# A minibinder against a SEL1-like repeat protein

The surface covered by this 83-residue minibinder was mostly helical, part of a SEL1-like repeat protein from Arsenophonus nasoniae. The binder's helix lay along a strip of mixed polar and hydrophobic side chains, while a loop reached an aromatic patch flanked by lysines. All structures and binding effects described here were computed, not measured.

Target sequence: MLKAIDYYDKAYRIGGNKIFAAIDSLFVIYFYGKRGVQQDLNKAKHYIEIAAKNGSQKHQHFLTNWDTHVFLLKTQQGSDKCLEKNRDDPKWVNKCIQRSEKEIAEYIEKNKATQSEKWQENSYQDLSD

Starting binder: MQDINKVEFKVIKSEGNEITVEFELDGKTYIAELTVEGDDESIVEVFYNGKEVYPWDFFSDPIAFHILLLRLKKTAYNFLYMQ

In silico complex, binder last:
């Protein structure tokens, strides 16, 4: 994995903005913390920002929804930890999943209300609720 | 998009703690590879035509995709640890 990171980073630097595939690969490595690489959301966001500045609407759209993507990632990681801790107890498998589903449902309800108030351009604090 | 709570999962392969699940969504056939008791890596990987699919490449609604991932995990754990 570290050798692949070095290849992608060199290709990005040499190829400029035509290397969006390399940016996506680097993003995935840091966003999920792929084998051998520690998760680093700041680095992951940095690569998305580079692609967005170079005209990629896909990455601009992702960046606009960054907080939602981070929330969903952390919710998945929470379900993984719950499942691993309780893997020998079938009752807890359902409880682990239901907990994460409830977190997502609460997030949706909270953001639906905020969106209807049209707060988004001024209110990062509202997204943190 | 098709209601993800109604997507049906078919376990097509099971070997040790690894399970392969097939499902259809919006007319496309996907393969999910799940490793139960995985380490720090994602325990669910979804593929279309052999290429891994992520929330931002696959759906305009990443929330729906993550709910699908939770249901896949539930299916895999129930398959391996429940009768």
């Amino acid at each position: 994995m570290l050798k692949a990171i070095d290849y992608y980073d060199k290709a990005y630097r040499i190829g400029g903005n035509k290397i969006f595939a390399a940016i996506d690969s680097l993003f995935v490595i840091y966003f999920y913390g792929k084998r051998g690489v520690q998760q680093d959301l700041n680095k992951a966001k940095h690569y998305i920002e580079i692609a967005a500045k170079n005209g990629s609407q896909k990455h601009q759209h992702f960046l606009t929804n960054w907080d939602t993507h981070v929330f969903l990632l952390k919710t998945q990681q929470g379900s993984d930890k719950c499942l691993e801790k309780n893997r020998d107890d079938p009752k807890w498998v359902n409880k682990c999943i239901q907990r994460s589903e409830k977190e997502i449902a609460e997030y949706i309800e909270k953001n639906k209300a905020t969106q209807s108030e049209k707060w988004q351009e001024n209110s990062y604090q509202d997204l943190s609720d | 998009m098709q209601d993800i709570n109604k997507v049906e999962f078919k376990v097509i392969k099971s070997e040790g703690n690894e399970i392969t699940v097939e499902f259809e969504l919006d007319g496309k056939t996907y393969i999910a590879e799940l490793t139960v008791e995985g380490d720090d890596e994602s325990i669910v990987e979804v593929f279309y035509n052999g290429k891994e699919v992520y929330p931002w490449d696959f759906f305009s609604d990443p929330i729906a995709f993550h709910i699908l991932l939770l249901r896949l995990k539930k299916t895999a754990y129930n398959f391996l640890y429940m009768q």

Each step changed binder residues in the working design, the best so far, and was compared with it.

## The ends of the interface

The first step combined Glu41Asp and Tyr77Lys, and predicted affinity was far lower. Loop residue 41 lost its faint contact with the target's Lys34 and Arg35. On the helix, Tyr77 had covered the target's Leu83 and Val93, whereas lysine reached only Leu83. The binder also shifted, and neither change could be singled out.

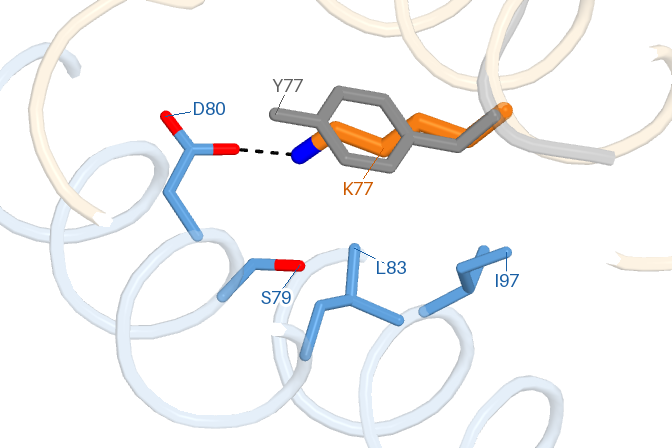
Tyr77Lys near the target's Asp80, Leu83 and Ile97, with the old binder laid onto the new pose; old side chains are gray, new ones orange and target residues blue. Only one of the repeated predictions is pictured each time, with dashes for its possible hydrogen bonds; the description keeps to bonds found in a majority of the models.

Tyr54Met with Met82Ile was predicted to be tolerated, without gain. In the loop, methionine kept tyrosine's contact with the target's Val28 but not Tyr32. At the helix end, isoleucine traded the target's Pro90 for Trp92 and Val93, so one hydrophobic contact may have substituted for another.

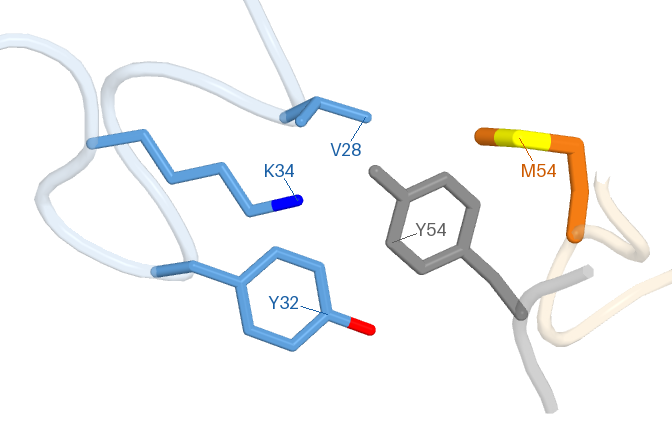
Tyr54Met beside the target's Val28, Tyr32 and Lys34.

## The middle of the helix

Gly38Lys and His66Asp together made a poorer predicted binder. The new loop lysine lay against the target's Arg87, bringing like charges together. On the helix, aspartate kept histidine's contacts with the target's Leu72 and Gln76, hydrogen bonds included. The pose moved, but the contacts offered no clear cause.

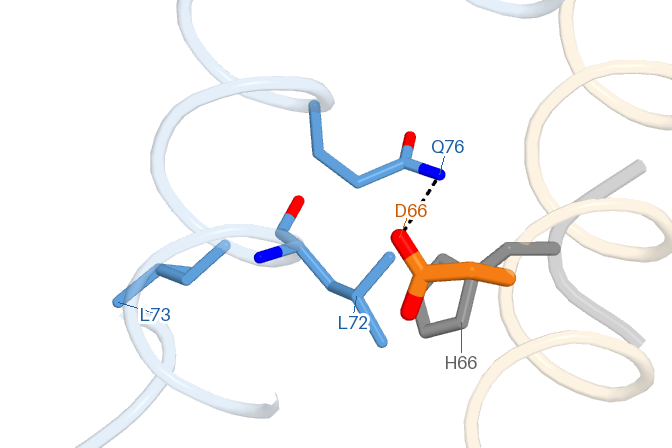
His66Asp with the target's Leu72, Leu73 and Gln76.

With Leu70Ala and Arg71Lys, predicted affinity fell sharply, and the binder could not be placed reliably. Leu70 had nestled among the target's Gln76, Ile97, Ser100 and Glu101, while Arg71 only grazed Glu101. Alanine probably left too much of that site empty, though it was not tested alone.

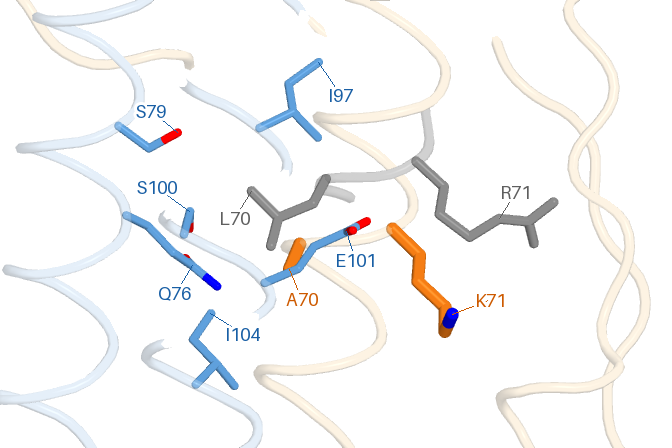
Leu70Ala and Arg71Lys near the target's Gln76, Ile97, Ser100 and Glu101.

Leu69Tyr plus Leu70Ile scored far below the working design in the prediction. Tyrosine still rested on the target's Gln76, but isoleucine retained only Ile97 of leucine's four partners, and the binder moved. Isoleucine branches closer to the backbone, which may have suited the site poorly.

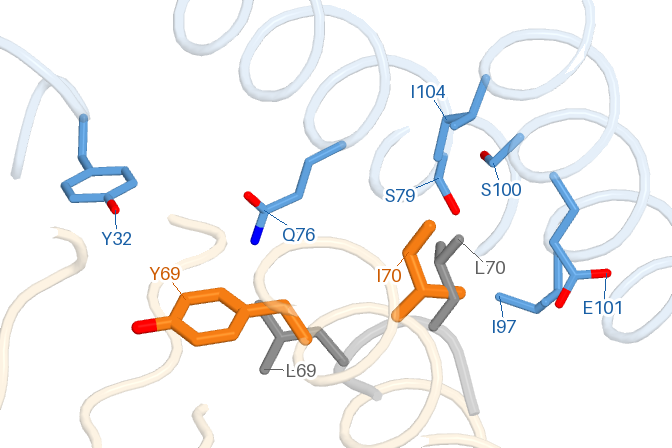
Leu69Tyr and Leu70Ile with the target's Gln76, Ile97 and Ser100.

Predicted affinity was lower for Glu52Asn with Leu69Gln. Loop residue 52 gave up a marginal contact with the target's Lys34, and Gln69 hydrogen-bonded to the target's Gln76 where leucine had packed. In the altered pose, the binder's Lys73 lost its bond to that glutamine's backbone, possibly offsetting the new one.

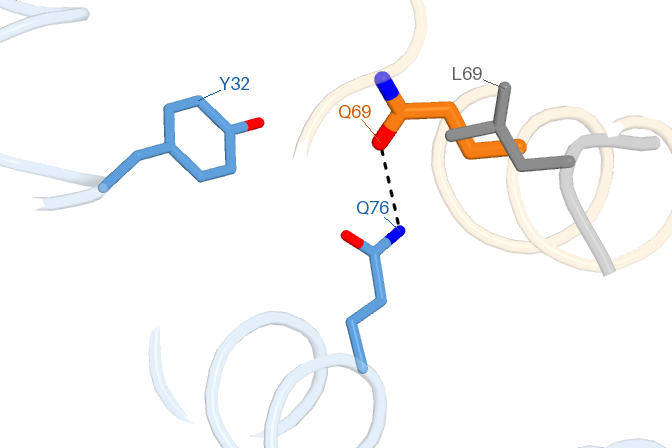
Leu69Gln with the target's Tyr32 and Gln76.

Ile67Val, made alone, gave a poorer predicted binder. Both side chains touched the target's Ile104, so that contact did not explain the result. The smaller valine may have let the helix settle differently, since the binder's Pro62 no longer packed against the target's Leu72.

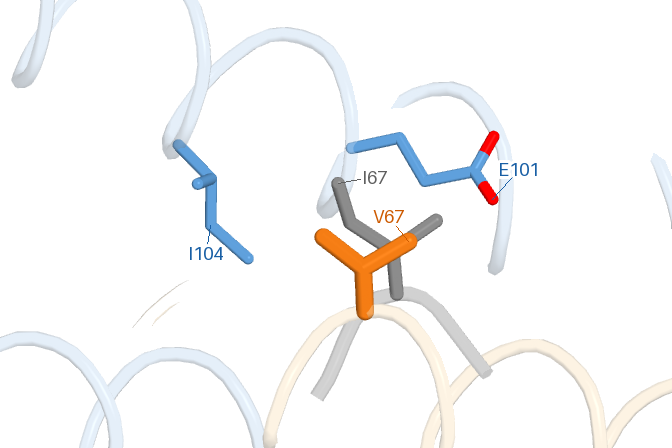
Ile67Val near the target's Glu101 and Ile104.

## The loop and the start of the helix

Tyr54Trp left predicted affinity essentially unchanged. Like methionine earlier, tryptophan touched the target's Val28 but not Tyr32, suggesting that this loop position accepted several large hydrophobic side chains.

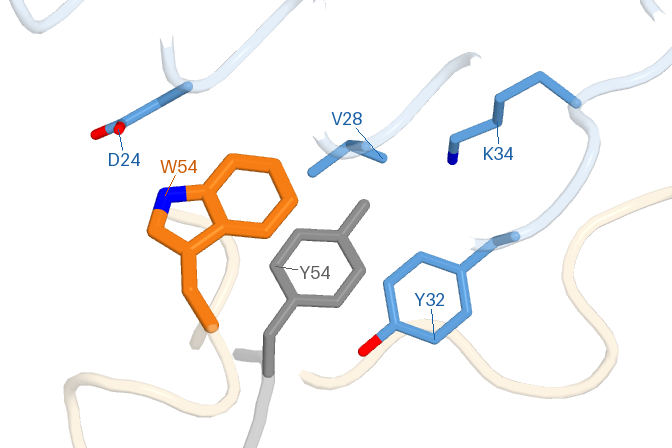
Tyr54Trp with the target's Asp24, Val28, Tyr32 and Lys34.

Pro62Phe raised predicted affinity greatly and was carried forward. Near the start of the binder's helix, proline had reached only the target's His69 and Leu72. Phenylalanine kept both and added His61, Asn65 and Thr68, while the binder's Phe59 also came against His61. The broad ring apparently covered a surface that proline was too compact to fill.

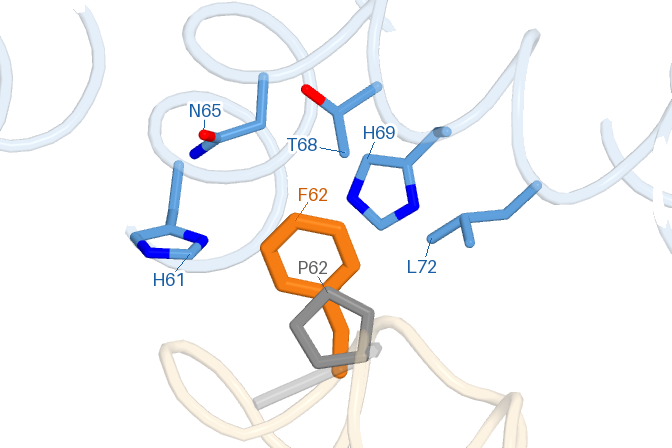
Pro62Phe among the target's His61, Asn65, Thr68, His69 and Leu72.

## The site between the target's Gln76 and Ile97

Leu70Met with Arg71Gln was predicted to be very damaging. Methionine kept three of leucine's partners but missed the target's Glu101. Arg71 had by now formed a salt bridge with that glutamate, which glutamine reduced to a hydrogen bond. Either the looser fit or the lost charge could have mattered.

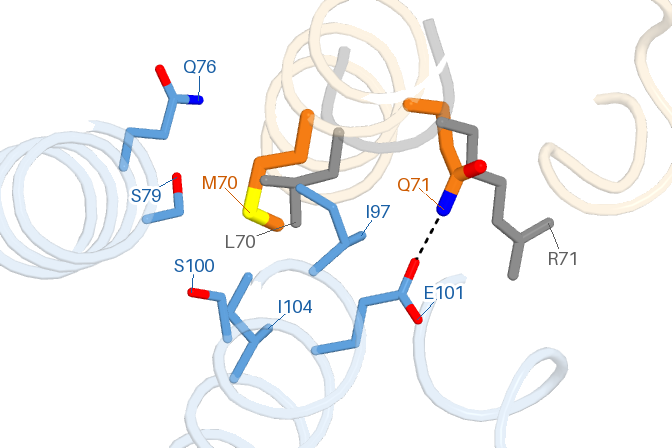
Leu70Met and Arg71Gln near the target's Gln76, Ile97, Ser100 and Glu101.

Ile12Leu and Leu70Gln yielded a much poorer predicted binder. Strand residue 12 had no stable contact with the target in either form, making position 70 the likelier cause. Glutamine replaced leucine's packing with hydrogen bonds to the target's Ser79 and Ser100, and the binder's Lys73 lost its bonds to Gln76 and Ser79. The new polar group may have competed with the lysine.

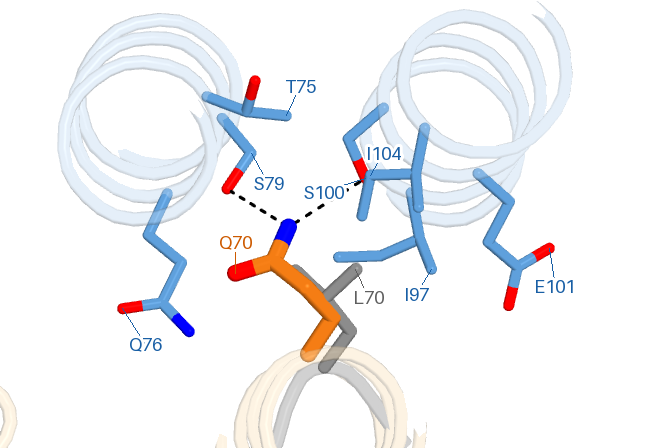
Leu70Gln with the target's Gln76, Ser79, Ile97 and Ser100.

## The rim of the interface

Ser60Glu with Tyr81Leu was predicted to be advantageous, and both were kept. In the loop, serine had rested on the target's Trp119, whereas glutamate only brushed it, His61 and Lys118. Near the helix end, leucine packed against the target's Asp88 and Pro90, replacing tyrosine's contact with Trp92 and hydrogen bond to Arg87. The binder's Glu45 also regained a salt bridge to the target's Lys34. A better fit at the helix end was plausible, but the changes were not separated.

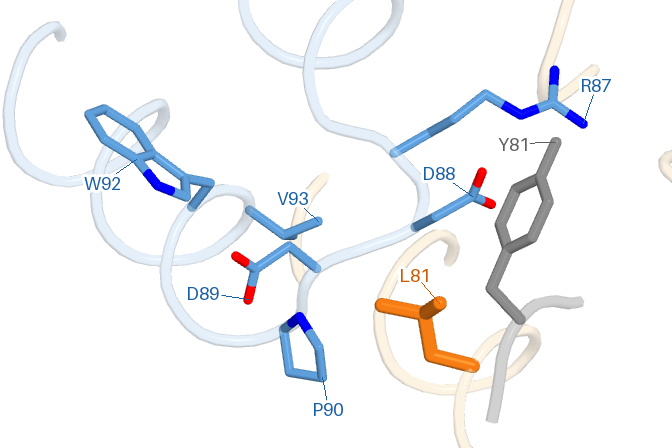
Tyr81Leu near the target's Arg87, Asp88, Pro90 and Trp92.

Predicted affinity was higher with Trp56Ile and Lys74Arg, which both entered the working design. In the loop, tryptophan had spread over the target's Phe27, Val28, Phe31, Tyr32 and Phe62; isoleucine kept the last and added Lys58 and His59. On the helix, arginine retained lysine's contact with the target's Ile97 but not Asn94. The binder's Tyr54 gained a hydrogen bond to the target's Lys34, so the loop may have seated better despite covering fewer aromatics.

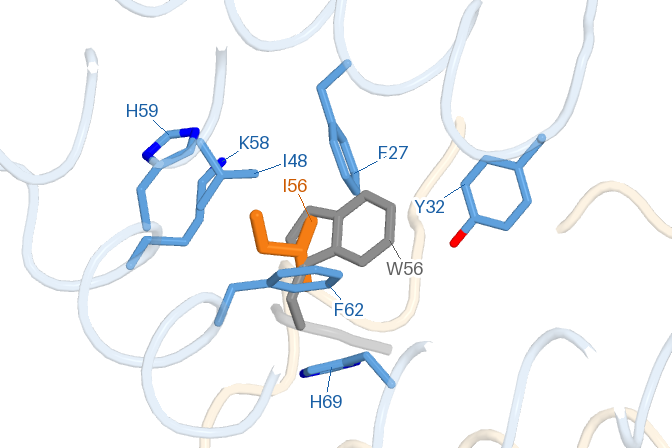
Trp56Ile with the target's Phe27, Tyr32, Lys58, His59 and Phe62.

Glu52Gln scored level with the working design in the prediction. Removing this loop charge reduced a salt bridge with the target's Lys34 to a glancing contact, and the bond from the binder's Tyr54 disappeared too. Both seemed dispensable, perhaps because water competes well for exposed polar groups.

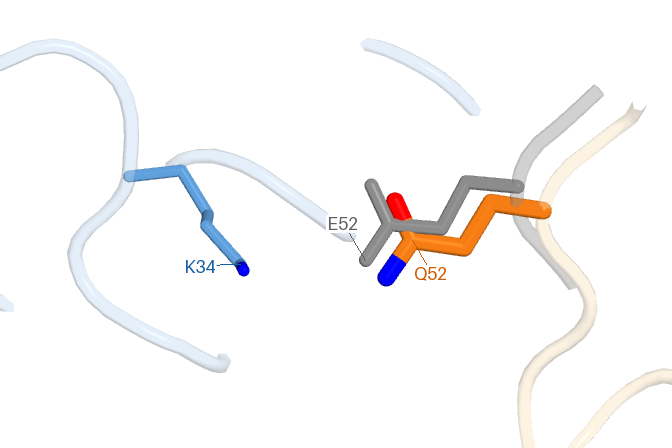
Glu52Gln beside the target's Lys34.

Gly38His with Glu60Asp was predicted to be tolerated but no better. Glycine had skimmed the target's Glu84 and Arg87, and histidine found no lasting partner. Aspartate turned glutamate's slight contact with the target's His61 into a hydrogen bond, without evident net benefit.

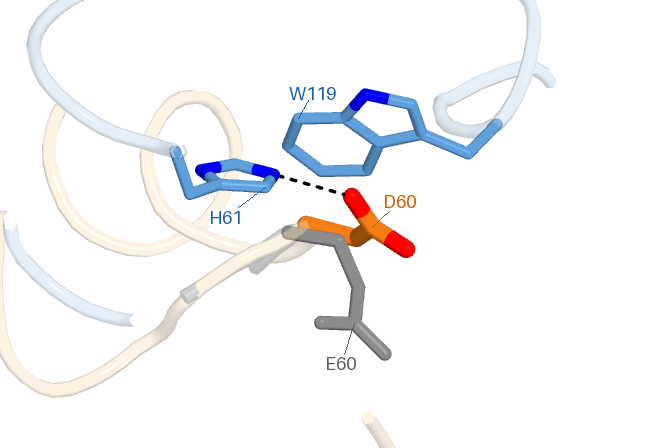
Glu60Asp with the target's His61 and Trp119.

## The binding face of the helix

Glu52Leu and Leu70Lys lowered predicted affinity steeply. Leucine at 52 gave up the salt bridge to the target's Lys34, a loss that had been tolerated with glutamine. Lys70 hydrogen-bonded to the target's Ser100 and touched Ile104 but left Ile97, and the binder's His66 lost its bonds to Gln76. Placing a charge in leucine's site was the likelier problem.

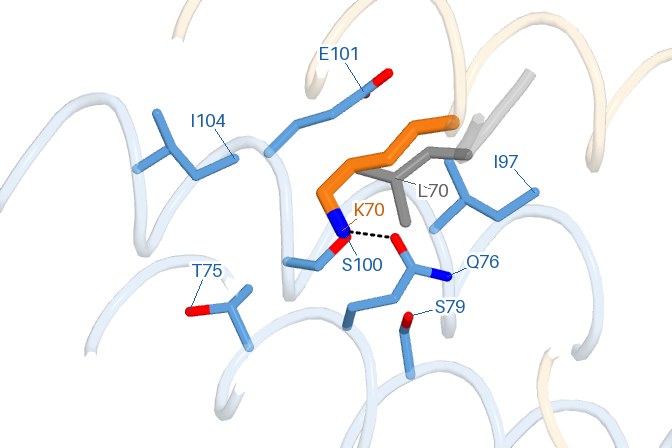
Leu70Lys near the target's Gln76, Ile97, Ser100 and Ile104.

Phe59Leu with Phe62Leu scored below the working design in the prediction. Loop residue 59 kept the target's His61 but lost Gln57 and Lys58. Residue 62 fell back to the target's His69 and Leu72, the same partners proline had reached. This supported the value of a broad ring there, although both aromatics were removed together.

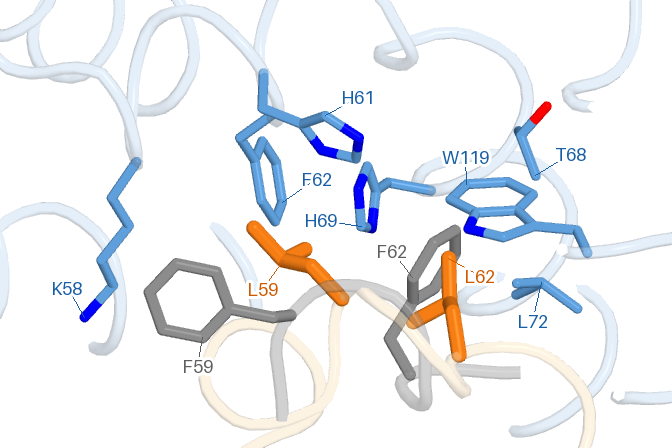
Phe59Leu and Phe62Leu with the target's Lys58, His61, Thr68, His69 and Leu72.

Leu70Arg by itself was predicted to be damaging. Arginine preserved much of leucine's packing and hydrogen-bonded to the target's Thr75, Gln76 and Ser100. However, the binder's His66 lost its bonds to the target's Gln76, and the binder's Arg74 replaced Arg71 as the partner of Glu101. The extra contacts apparently did not repay burying a charge and disturbing its neighbors.

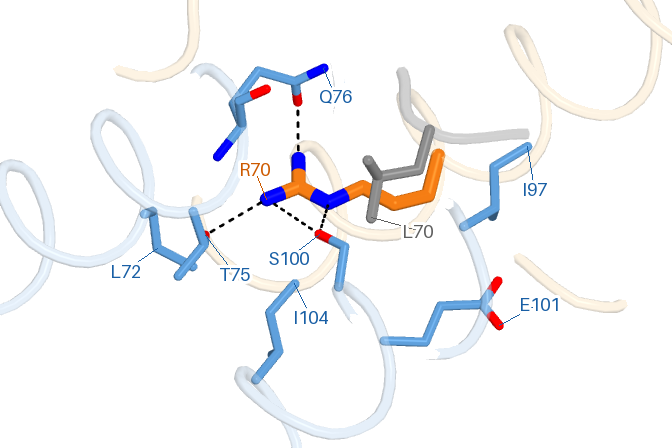
Leu70Arg among the target's Thr75, Gln76, Ile97, Ser100 and Glu101.

Ser42Phe with Tyr77Lys made no appreciable difference to predicted affinity. Loop residue 42, formerly just within reach of the target's Asp80, now packed against it and Leu83. Lys77 left Leu83 but kept the target's Arg87 and Val93, adding a hydrogen bond to the Arg87 backbone. Phenylalanine may have compensated by covering Leu83. Given the first step, the effect of lysine here probably depended on its surroundings.

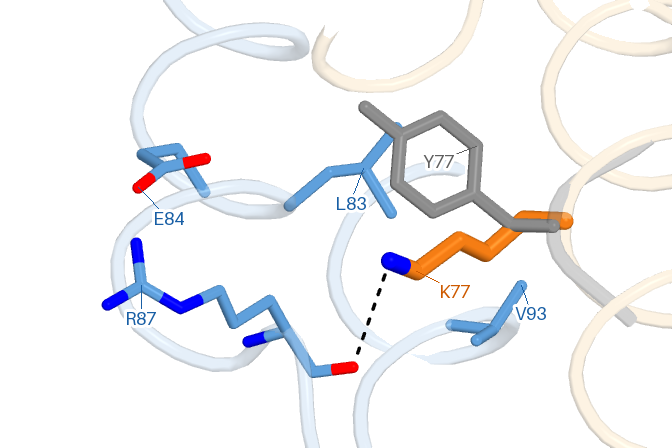
Tyr77Lys with the target's Leu83, Glu84, Arg87 and Val93.

## What the target wants from a binder

The best design carried Trp56Ile, Ser60Glu, Pro62Phe, Lys74Arg and Tyr81Leu. It was a far better predicted binder than the start, with a confidently modelled interface.

Final binder: MQDINKVEFKVIKSEGNEITVEFELDGKTYIAELTVEGDDESIVEVFYNGKEVYPIDFFEDFIAFHILLLRLKRTAYNFLLMQ

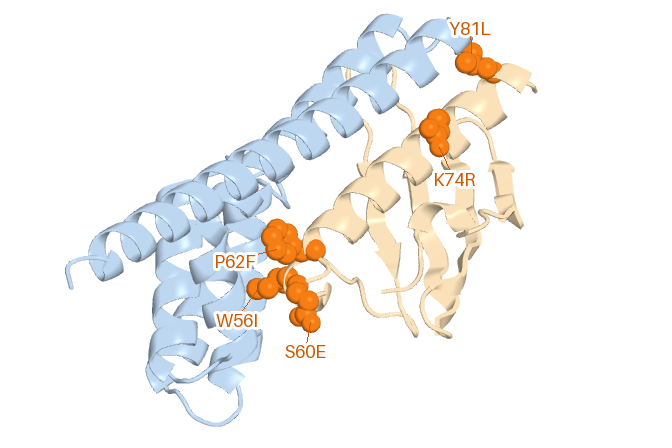
The final complex, with the target in pale blue, the binder in pale orange and side chains that differ from the start as orange spheres.

The predictions favored two hydrophobic anchors on the binder's helix. Position 62 did best with a broad aromatic ring, lying across the target's His61, Asn65, Thr68, His69 and Leu72. Position 70 favored leucine, fitted among the target's Gln76, Ile97, Ser100 and Glu101. Every design with a smaller, differently shaped, polar or charged residue there had lower predicted affinity, though only arginine was tested alone. Isoleucine was preferred to valine at 67.

Around these anchors, the favored design kept polar links from the binder's His66 and Lys73 to the target's Gln76, from Lys73 to Ser79 and Asp80, and from Arg71 to Glu101. Hydrophobic residues at binder positions 56, 59, 77 and 81 covered the flanks, with evidence only from paired changes, while 52, 54 and 60 allowed some variation. The predictions argued against shrinking either anchor, or trading the packing at 70 for hydrogen bonds that disrupted those of its neighbors.